Designing a nanobody against prefoldin subunit 1

How does a small antibody domain grip a surface made mostly of helices? On prefoldin subunit 1, the site mixes oily side chains with charged and polar ones. Covering the first kind is generally favorable, while covering the second costs hydration unless the binder supplies a partner. No binding was measured: every structure and outcome here comes from a predictive model.

The target sequence is MAAPVDLELKKAFTELQAKVIDTQQKVKLADIQIEQLNRTKKHAHLTDTEIMTLIDETNMYEGVGRMFILQSKEVIHNQLLEKQKIAEEKIKELEQKKSYLERSVKEAEDNIREMLMARRAQ

The starting nanobody is EVQLVESGGGLVQAGGSLRLSCVASGIIPSDSILAWYRQPPGNERDWVATIFNGLKFYADSVKGRFTVSRDNAKNTLYLQMNSLEPEDTATYYCWDYDNGIWGQGTLVTVSS

The predicted pose of the binder on its target:
């Protein structure tokens, strides 16, 4: 190696710095998205609970109207369950993305550490 | 021409702390790769820590106990050493990878 600059090491550090910054931004965005999805899940669950409570308190009246109300609540219940399931799946994907990004940075850091251990100051 | 001067070494009991300084005689660019090495008595020089633009790397033997830092305004590199052990006894050197220079060293002795 030429004495004035270790270009291989400098390049590795520069690339790692860019990777760390990019990863931090992506993890922060993923955390925001996970928080929003958790709020969506909670809201869907509470809405579902209130709709089911309403049907228990509704007085009986015309049979056709009553049957329509029960069918509409069942449709809404299934839609709210599906919303919760989709949000859970998206949260899982985001957590996996965060784990991959963090591991990728650690691998790059470990590579630089090995480069540092292999180099002796002259 | 840049020169590096280490200071802050001395005798300390096990479990103690020391802060080493490395002052440069000239301006070192903020993107310089700076490091601390140490040479235990009768042994080869070992890498201790490296800093580059806020990224910090440590040898496994000192991780969690030592902290490297840099003050660009003062052209000074620091090594905060906590929870010192007798195995940390060595002459400590700062190293500038970009210029290929190092200081004369400062002796740290850790007694039990």
């Amino acid at each position: 190696m030429a004495a004035p600059v270790d270009l291989e090491l400098k390049k590795a550090f520069t690339e790692l710095q860019a990777k760390v910054i990019d990863t931090q931004q992506k993890v922060k965005l993923a955390d925001i998205q996970i928080e929003q999805l958790n709020r969506t899940k909670k809201h869907a669950h509470l809405t579902d609970t209130e709709i089911m409570t309403l049907i228990d308190e509704t007085n009986m009246y015309e049979g056709v109207g009553r049957m329509f109300i029960l069918q509409s609540k069942e449709v809404i219940h299934n839609q709210l369950l599906e919303k919760q399931k989709i949000a859970e799946e998206k949260i899982k994907e985001l957590e996996q993305k965060k784990s991959y990004l963090e591991r990728s940075v650690k691998e790059a850091e470990d590579n630089i550490r090995e480069m540092l251990m292999a180099r002796r100051a002259q | 021409e840049v020169q590096l001067v280490e200071s802050g070494g001395g005798l300390v009991q096990a479990g103690g702390s020391l802060r080493l300084s490395c002052v440069a005689s000239g301006i070192i660019p903020s993107d310089s790769i700076l490091a601390w090495y140490r040479q235990p008595p009768g042994n080869e020089r070992d890498w201790v820590a490296t800093i580059f633009n806020g990224l910090k790397f440590y040898a496994d033997s000192v991780k969690g106990r030592f902290t490297v830092s840099r003050d660009n305004a003062k052209n000074t590199l620091y090594l905060q050493m906590n929870s010192l052990e007798p195995e940390d006894t060595a002459t400590y050197y700062c190293w500038d990878y970009d210029n290929g220079i190092w200081g004369q060293g400062t002796l740290v002795t850790v007694s039990s």

Residues are numbered sequentially along each chain, without an antibody numbering scheme. Mutations always belong to the binder, and each candidate is built on and compared with the running best, initially the starting nanobody.

Problem. What does F57N+G100S, in CDR2 and CDR3, do to the complex?

Solution. It comes out behind in the prediction. Binder Phe57 lies against target Phe13, Leu16, Glu109, Ile112 and Leu116, whereas the smaller, polar asparagine only grazes Phe13 and Glu109. Position 100 has little contact either way, so lost hydrophobic burial is the likelier cause.

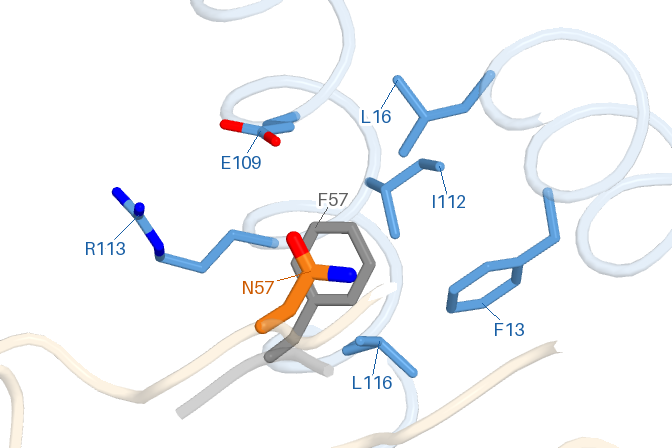
F57N near target Phe13, Leu16, Ile112 and Leu116, with the old side chain gray, the new one orange and target residues blue. Only one of the repeated predictions is pictured each time, with dashes for its possible hydrogen bonds; the text goes by what most predictions agree on, which may be fewer bonds.

Problem. How does L55R+F57Q, both in CDR2, fare?

Solution. It is predicted to destabilize the complex severely, and no reliable pose emerges. Binder Leu55 normally covers target Leu16, Gln17 and Val20. Replacing both it and Phe57 with polar groups probably leaves an oily surface without suitable partners.

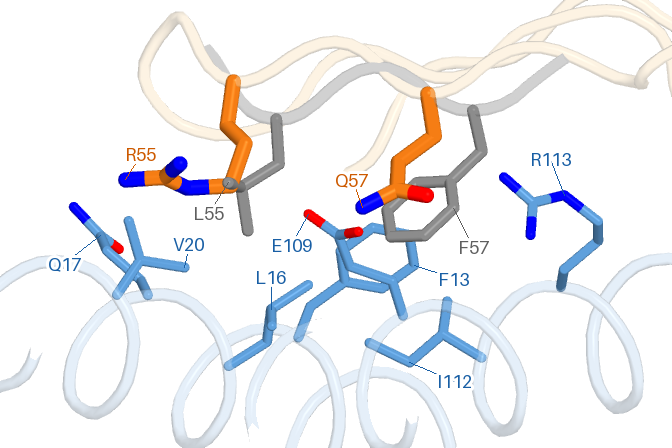
L55R+F57Q with target Phe13, Leu16, Val20 and Ile112.

Problem. What follows from L55Q+Y58W in the same loop?

Solution. The modelled interaction gets weaker, and the binder's placement is uncertain. Binder Tyr58 only brushes target Arg113, so suspicion falls on trading Leu55 for an amide beside target Leu16 and Val20.

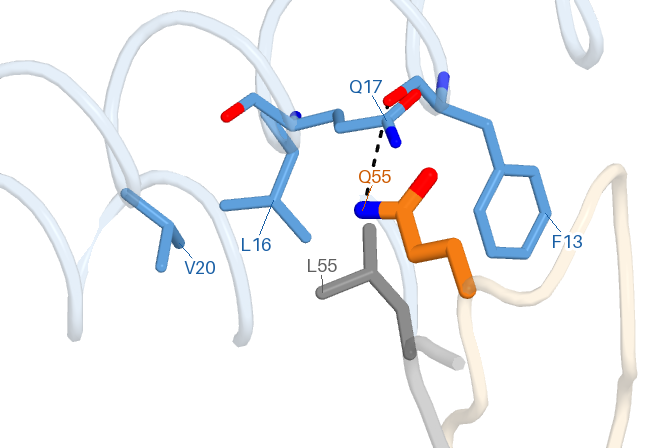
L55Q with target Phe13, Leu16, Gln17 and Val20.

Problem. Where does I33D+W95L, in CDR1 and CDR3, land?

Solution. Far behind in the prediction, without a trustworthy pose. Binder Ile33 rests on target Leu9, Lys10 and Phe13, and Trp95 on target Ala121. Despite the nearby lysine, aspartate would probably be costly to bury there, though the smaller residue at 95 may contribute.

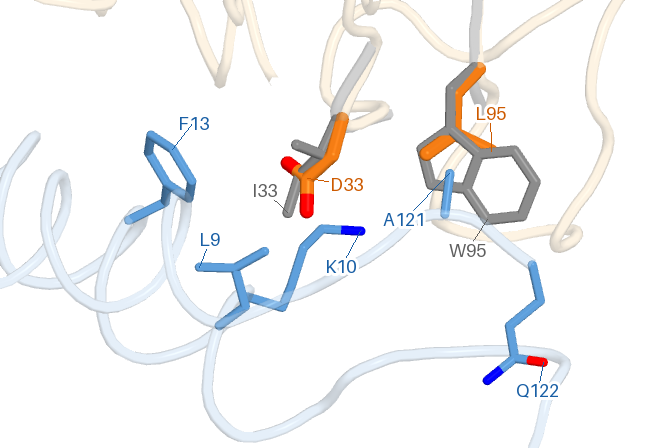
I33D+W95L laid onto the earlier pose, with target Leu9, Lys10, Phe13 and Ala121.

Problem. What about D31W+N99L, also in CDR1 and CDR3?

Solution. It is expected to reduce affinity. The backbone hydrogen bond between binder Asp31 and target Lys10 disappears, as does one between binder Asn53 and target Gln17. Tryptophan hardly reaches Lys10 and Leu99 finds no stable partner, so the added bulk appears to buy nothing.

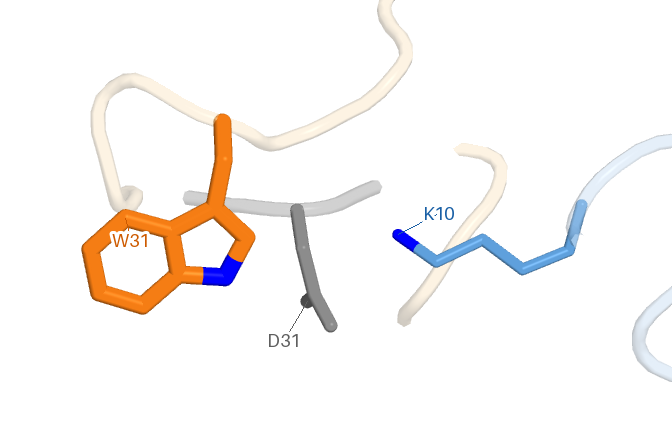
D31W beside target Lys10.

Problem. How does CDR2 respond to F52Y+G54I?

Solution. The modelled interaction gets stronger, and this becomes the running best. Binder Tyr52 keeps the ring against target Phe13 and Thr14, trades contact with Lys10 for Gln17, and hydrogen-bonds to Thr14. Ile54 lightly touches target Gln17, Val20 and Ile21, where glycine had no lasting contact. Either could help offset the loss of the backbone bond between binder Asn53 and Gln17.

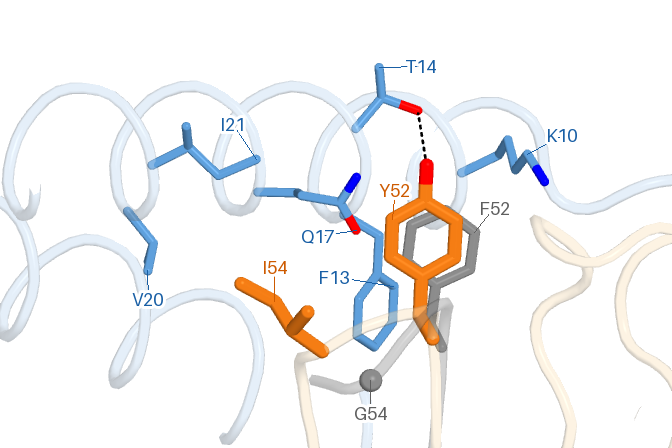
F52Y+G54I with target Phe13, Thr14, Gln17, Val20 and Ile21.

Problem. What happens with D31V+Y52N+L55M, across CDR1 and CDR2?

Solution. Predicted affinity drops sharply. Binder Asn52 hydrogen-bonds to target Gln17 but gives up the ring's packing and the bond to Thr14. Met55 misses target Val20, and Val31 loses the bond to Lys10. One new polar contact seems poor compensation.

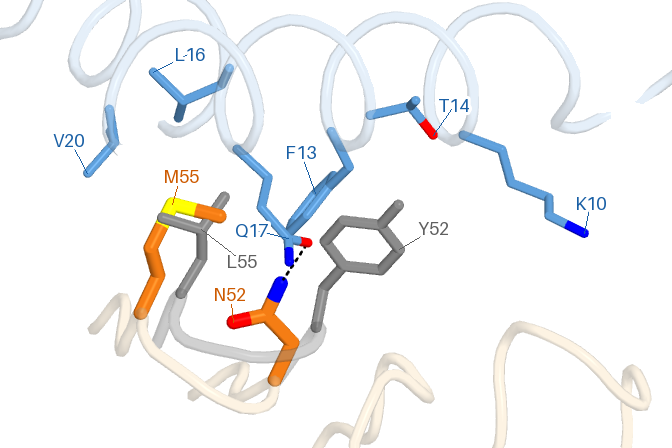
Y52N+L55M with target Phe13, Thr14, Leu16, Gln17 and Val20.

Problem. And D31W+Y52D+I54D, in those same loops?

Solution. The complex is predicted to be much less stable, and the model cannot settle on a pose. Carboxylates replace the binder's ring over target Phe13 and its isoleucine near Val20 and Ile21. The cost of shedding their water is a plausible reason, with Trp31 another suspect.

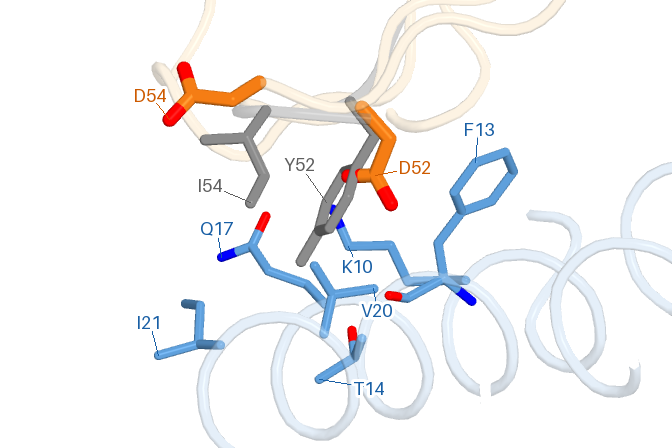
Y52D+I54D laid onto the earlier pose, with target Phe13, Thr14, Val20 and Ile21.

Problem. What is the effect of N53L+G100L, in CDR2 and CDR3?

Solution. It is predicted to stabilize the complex and takes over as the running best. Binder Leu53 still leans on target Gln17, and although asparagine's hydrogen bond goes, binder Ile54 now makes a backbone bond to Gln17. Leu100 settles onto target Ala3, which glycine only skimmed. The credit cannot be divided between them.

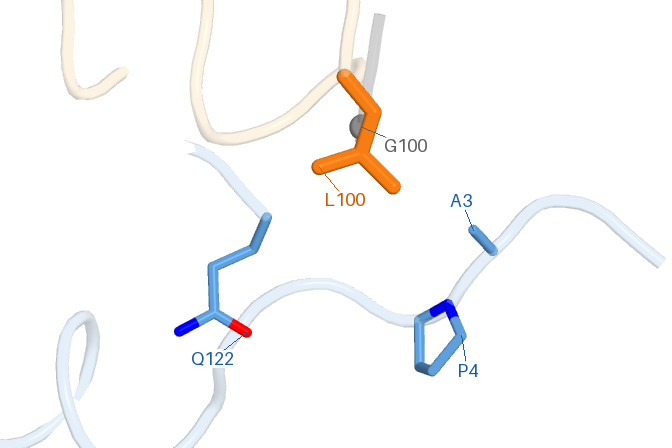
G100L with target Ala3, Pro4 and Gln122.

Problem. How does D31Q+A59W+L100V, with a mutation in each CDR, compare?

Solution. The prediction is essentially unchanged, so the running best stays. Binder Gln31 retains the backbone bond to target Lys10, Trp59 reaches Met117, and Val100 touches Val5 as well as Ala3. The contacts do not explain why the extra packing brings no gain.

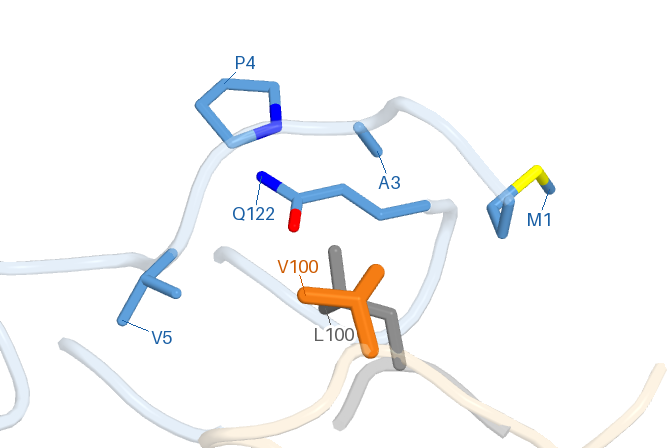
L100V with target Ala3, Pro4 and Val5.

Problem. What does I54L+L55Q+L100Y do to CDR2 and CDR3?

Solution. The modelled interaction gets much weaker. Binder Leu54 loses isoleucine's hold on target Gln17 and Val20. Gln55 bonds to the backbone of target Phe13 but leaves Leu16, Gln17 and Val20, and Tyr100 merely grazes Pro4. Binder Tyr52 also releases target Thr14, suggesting that CDR2 fits as a unit.

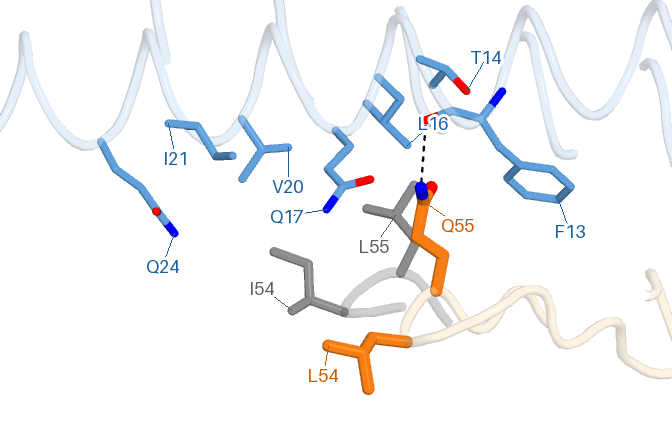
I54L+L55Q with target Phe13, Leu16, Gln17 and Val20.

Problem. How does W95S+L100H, within CDR3, turn out?

Solution. It comes out level in the prediction and is not kept. Binder Trp95 has no steady target contact in the running best, nor does serine. His100 stays on target Ala3 and bonds to the backbone of Pro4, while binder Tyr97 gains a bond to target Asp6. This edge appears tolerant of polar groups.

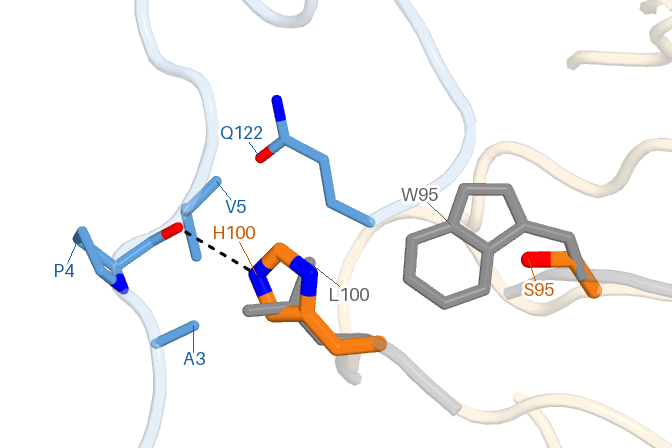
W95S+L100H with target Ala3, Pro4, Val5 and Gln122.

Problem. What should we expect of L55P+F57L in CDR2?

Solution. A reduction in predicted affinity. Binder Pro55 no longer reaches target Phe13 or Val20, and Leu57 misses Leu16 and Leu116. Both replacements are nonpolar, so size and shape probably matter as well as oiliness.

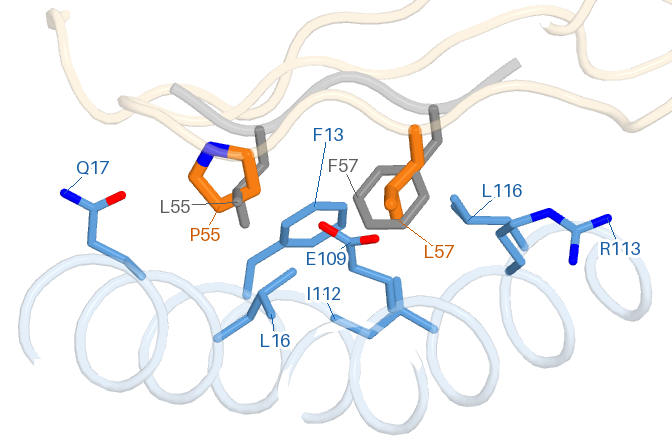
L55P+F57L with target Phe13, Leu16, Ile112 and Leu116.

Problem. What comes of D31G+Y58W, in CDR1 and CDR2?

Solution. The modelled interaction holds about steady, and the running best remains. Binder Gly31 keeps the backbone bond to target Lys10, and Trp58 keeps tyrosine's backbone bond to Arg113, so neither bond needs the original side chain. This also points toward L55Q as the problem in L55Q+Y58W.

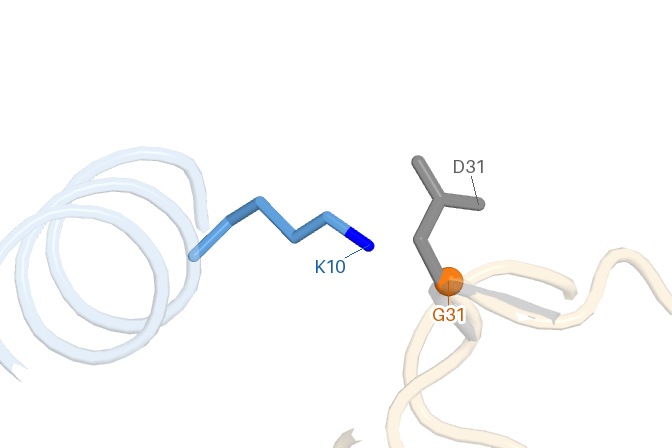
D31G beside target Lys10.

Problem. Where does L55V+Y58N, both in CDR2, stand?

Solution. It falls behind in the prediction. Binder Asn58 preserves the backbone bond to target Arg113. Val55 still meets target Phe13, Leu16 and Gln17 but not Val20, so being one carbon shorter than leucine may be the cost.

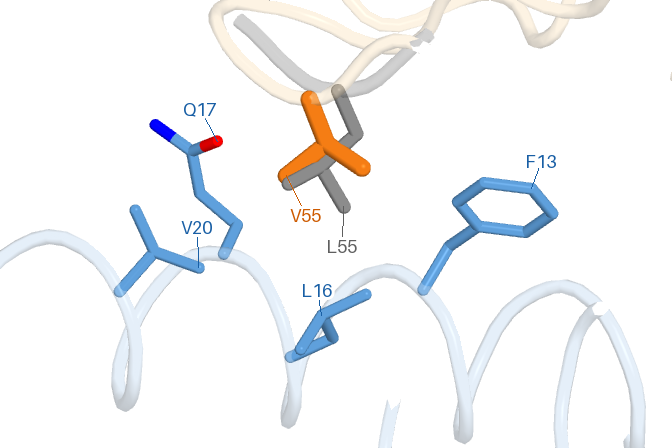
L55V with target Phe13, Leu16, Gln17 and Val20.

Problem. How does CDR1 take S30E+S32T+I33L?

Solution. This candidate is expected to enhance affinity and becomes the running best. Binder Leu33 covers target Leu9 along with Lys10 and Phe13, regaining a contact that isoleucine has by now lost. Binder Tyr52 also picks up target Lys10, and Leu100 picks up Val5. Position 30 stays clear of the target and 32 only brushes Lys10, making Leu33 the likeliest contributor, though it is not tested alone.

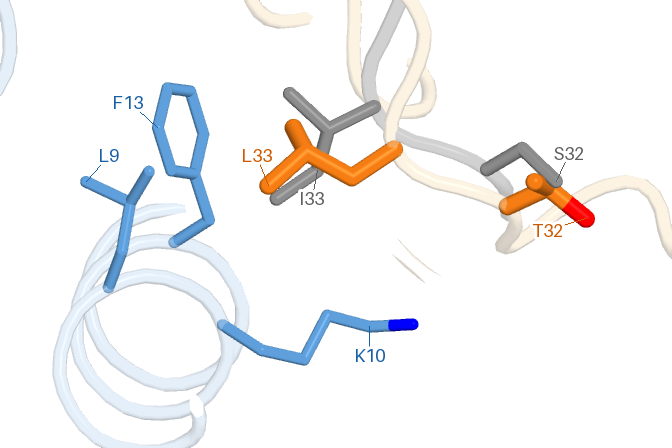
S32T+I33L with target Leu9, Lys10 and Phe13.

Problem. What results from T32E+Y52G+F57L, in CDR1 and CDR2?

Solution. It is predicted to destabilize the complex greatly, and the binder shifts position. Binder Gly52 loses nearly all of tyrosine's contacts, Leu57 leaves target Phe13, Leu16 and Leu116, and Glu32 finds no partner. Binder Leu33 slips off target Leu9 and Lys10. The two rings probably help set the binder's register along the helix.

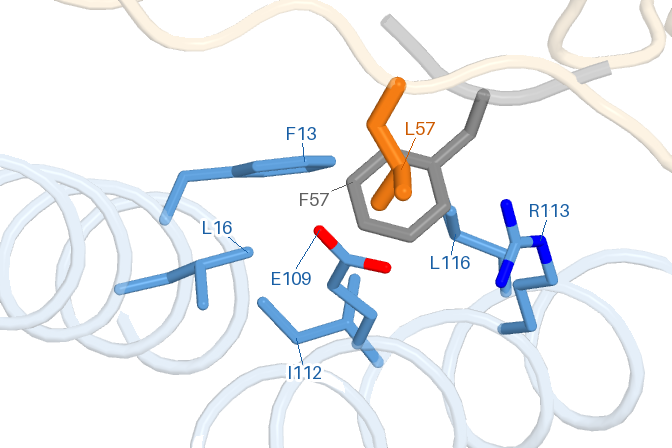
F57L with target Phe13, Leu16, Ile112 and Leu116.

Problem. How does L55F+Y97F, in CDR2 and CDR3, perform?

Solution. It comes out far behind in the prediction. Binder Phe97 rests on target Leu9 as tyrosine does. Phe55 keeps target Leu16, Gln17 and Val20 but loses Phe13, and binder Tyr52 loses Thr14 and Gln17. The larger ring at 55 may be displacing the loop.

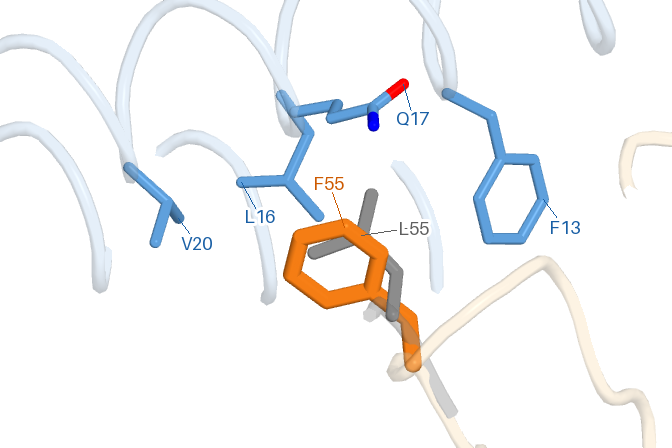
L55F with target Phe13, Leu16, Gln17 and Val20.

Problem. What does Y52F+L55S do in CDR2?

Solution. The modelled interaction weakens greatly. Binder Phe52 keeps tyrosine's packing but lacks the hydroxyl to bond with target Thr14. Ser55 scarcely touches target Leu16, Gln17 and Val20, and binder Ile54 loses target Ile21. Both the lost bond and the lost burial may count.

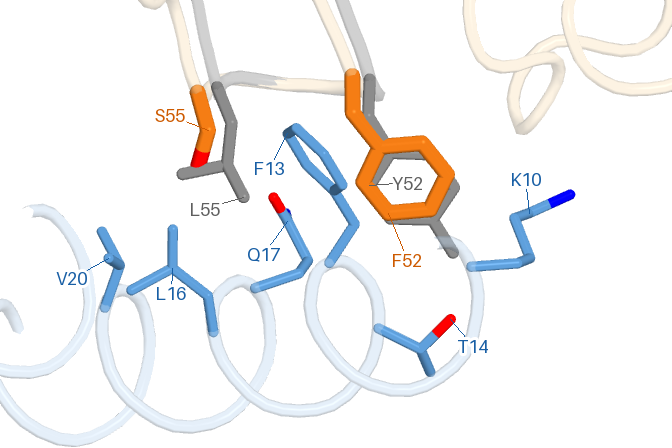
Y52F+L55S with target Phe13, Thr14, Leu16, Gln17 and Val20.

The overall best carries S30E+S32T+I33L+F52Y+N53L+G54I+G100L. It comes out far ahead of the start in the prediction, with moderate confidence in its interface.

Its sequence is EVQLVESGGGLVQAGGSLRLSCVASGIIPEDTLLAWYRQPPGNERDWVATIYLILKFYADSVKGRFTVSRDNAKNTLYLQMNSLEPEDTATYYCWDYDNLIWGQGTLVTVSS

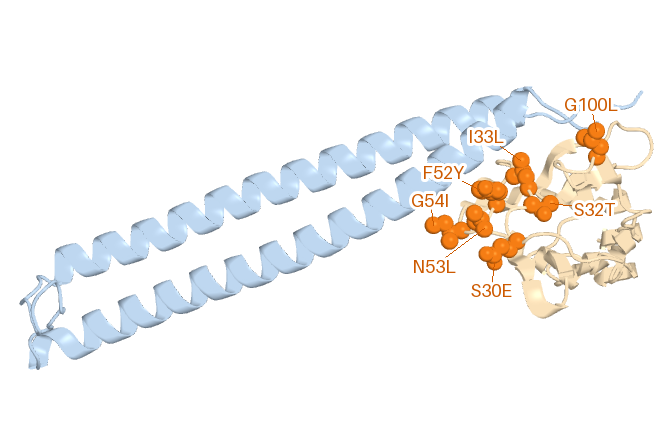
The whole final complex, with the target pale blue, the binder pale orange and side chains that differ from the start as orange spheres.

So what does this target want? The predictions favor a closely fitted hydrophobic cover centered on target Phe13, supplied mainly by CDR2. They favor binder Phe57 spanning target Phe13, Leu16, Ile112 and Leu116, and Leu55 reaching from Phe13 to Val20. Every candidate replacing either falls behind, although always with other mutations present. At binder position 52 they favor tyrosine, for a ring that packs and a hydroxyl that can bond to target Thr14. Aliphatic residues suit binder positions 33, 53 and 54, with Leu33 against target Leu9 and Ile54 against Val20 and Ile21.

Around this center, binder Trp47 covers target Leu116 and Met117, and binder Asp98 and Asp60 form salt bridges with target Lys10 and Arg113, respectively, though none is tested by mutation. Binder positions 31, 58, 59, 95 and 100 accept some substitutions with little predicted change. The predictions argue against charged or small polar side chains in the hydrophobic center, against removing the rings at binder positions 52 and 57, and against assuming that any nonpolar residue can stand in for Leu55.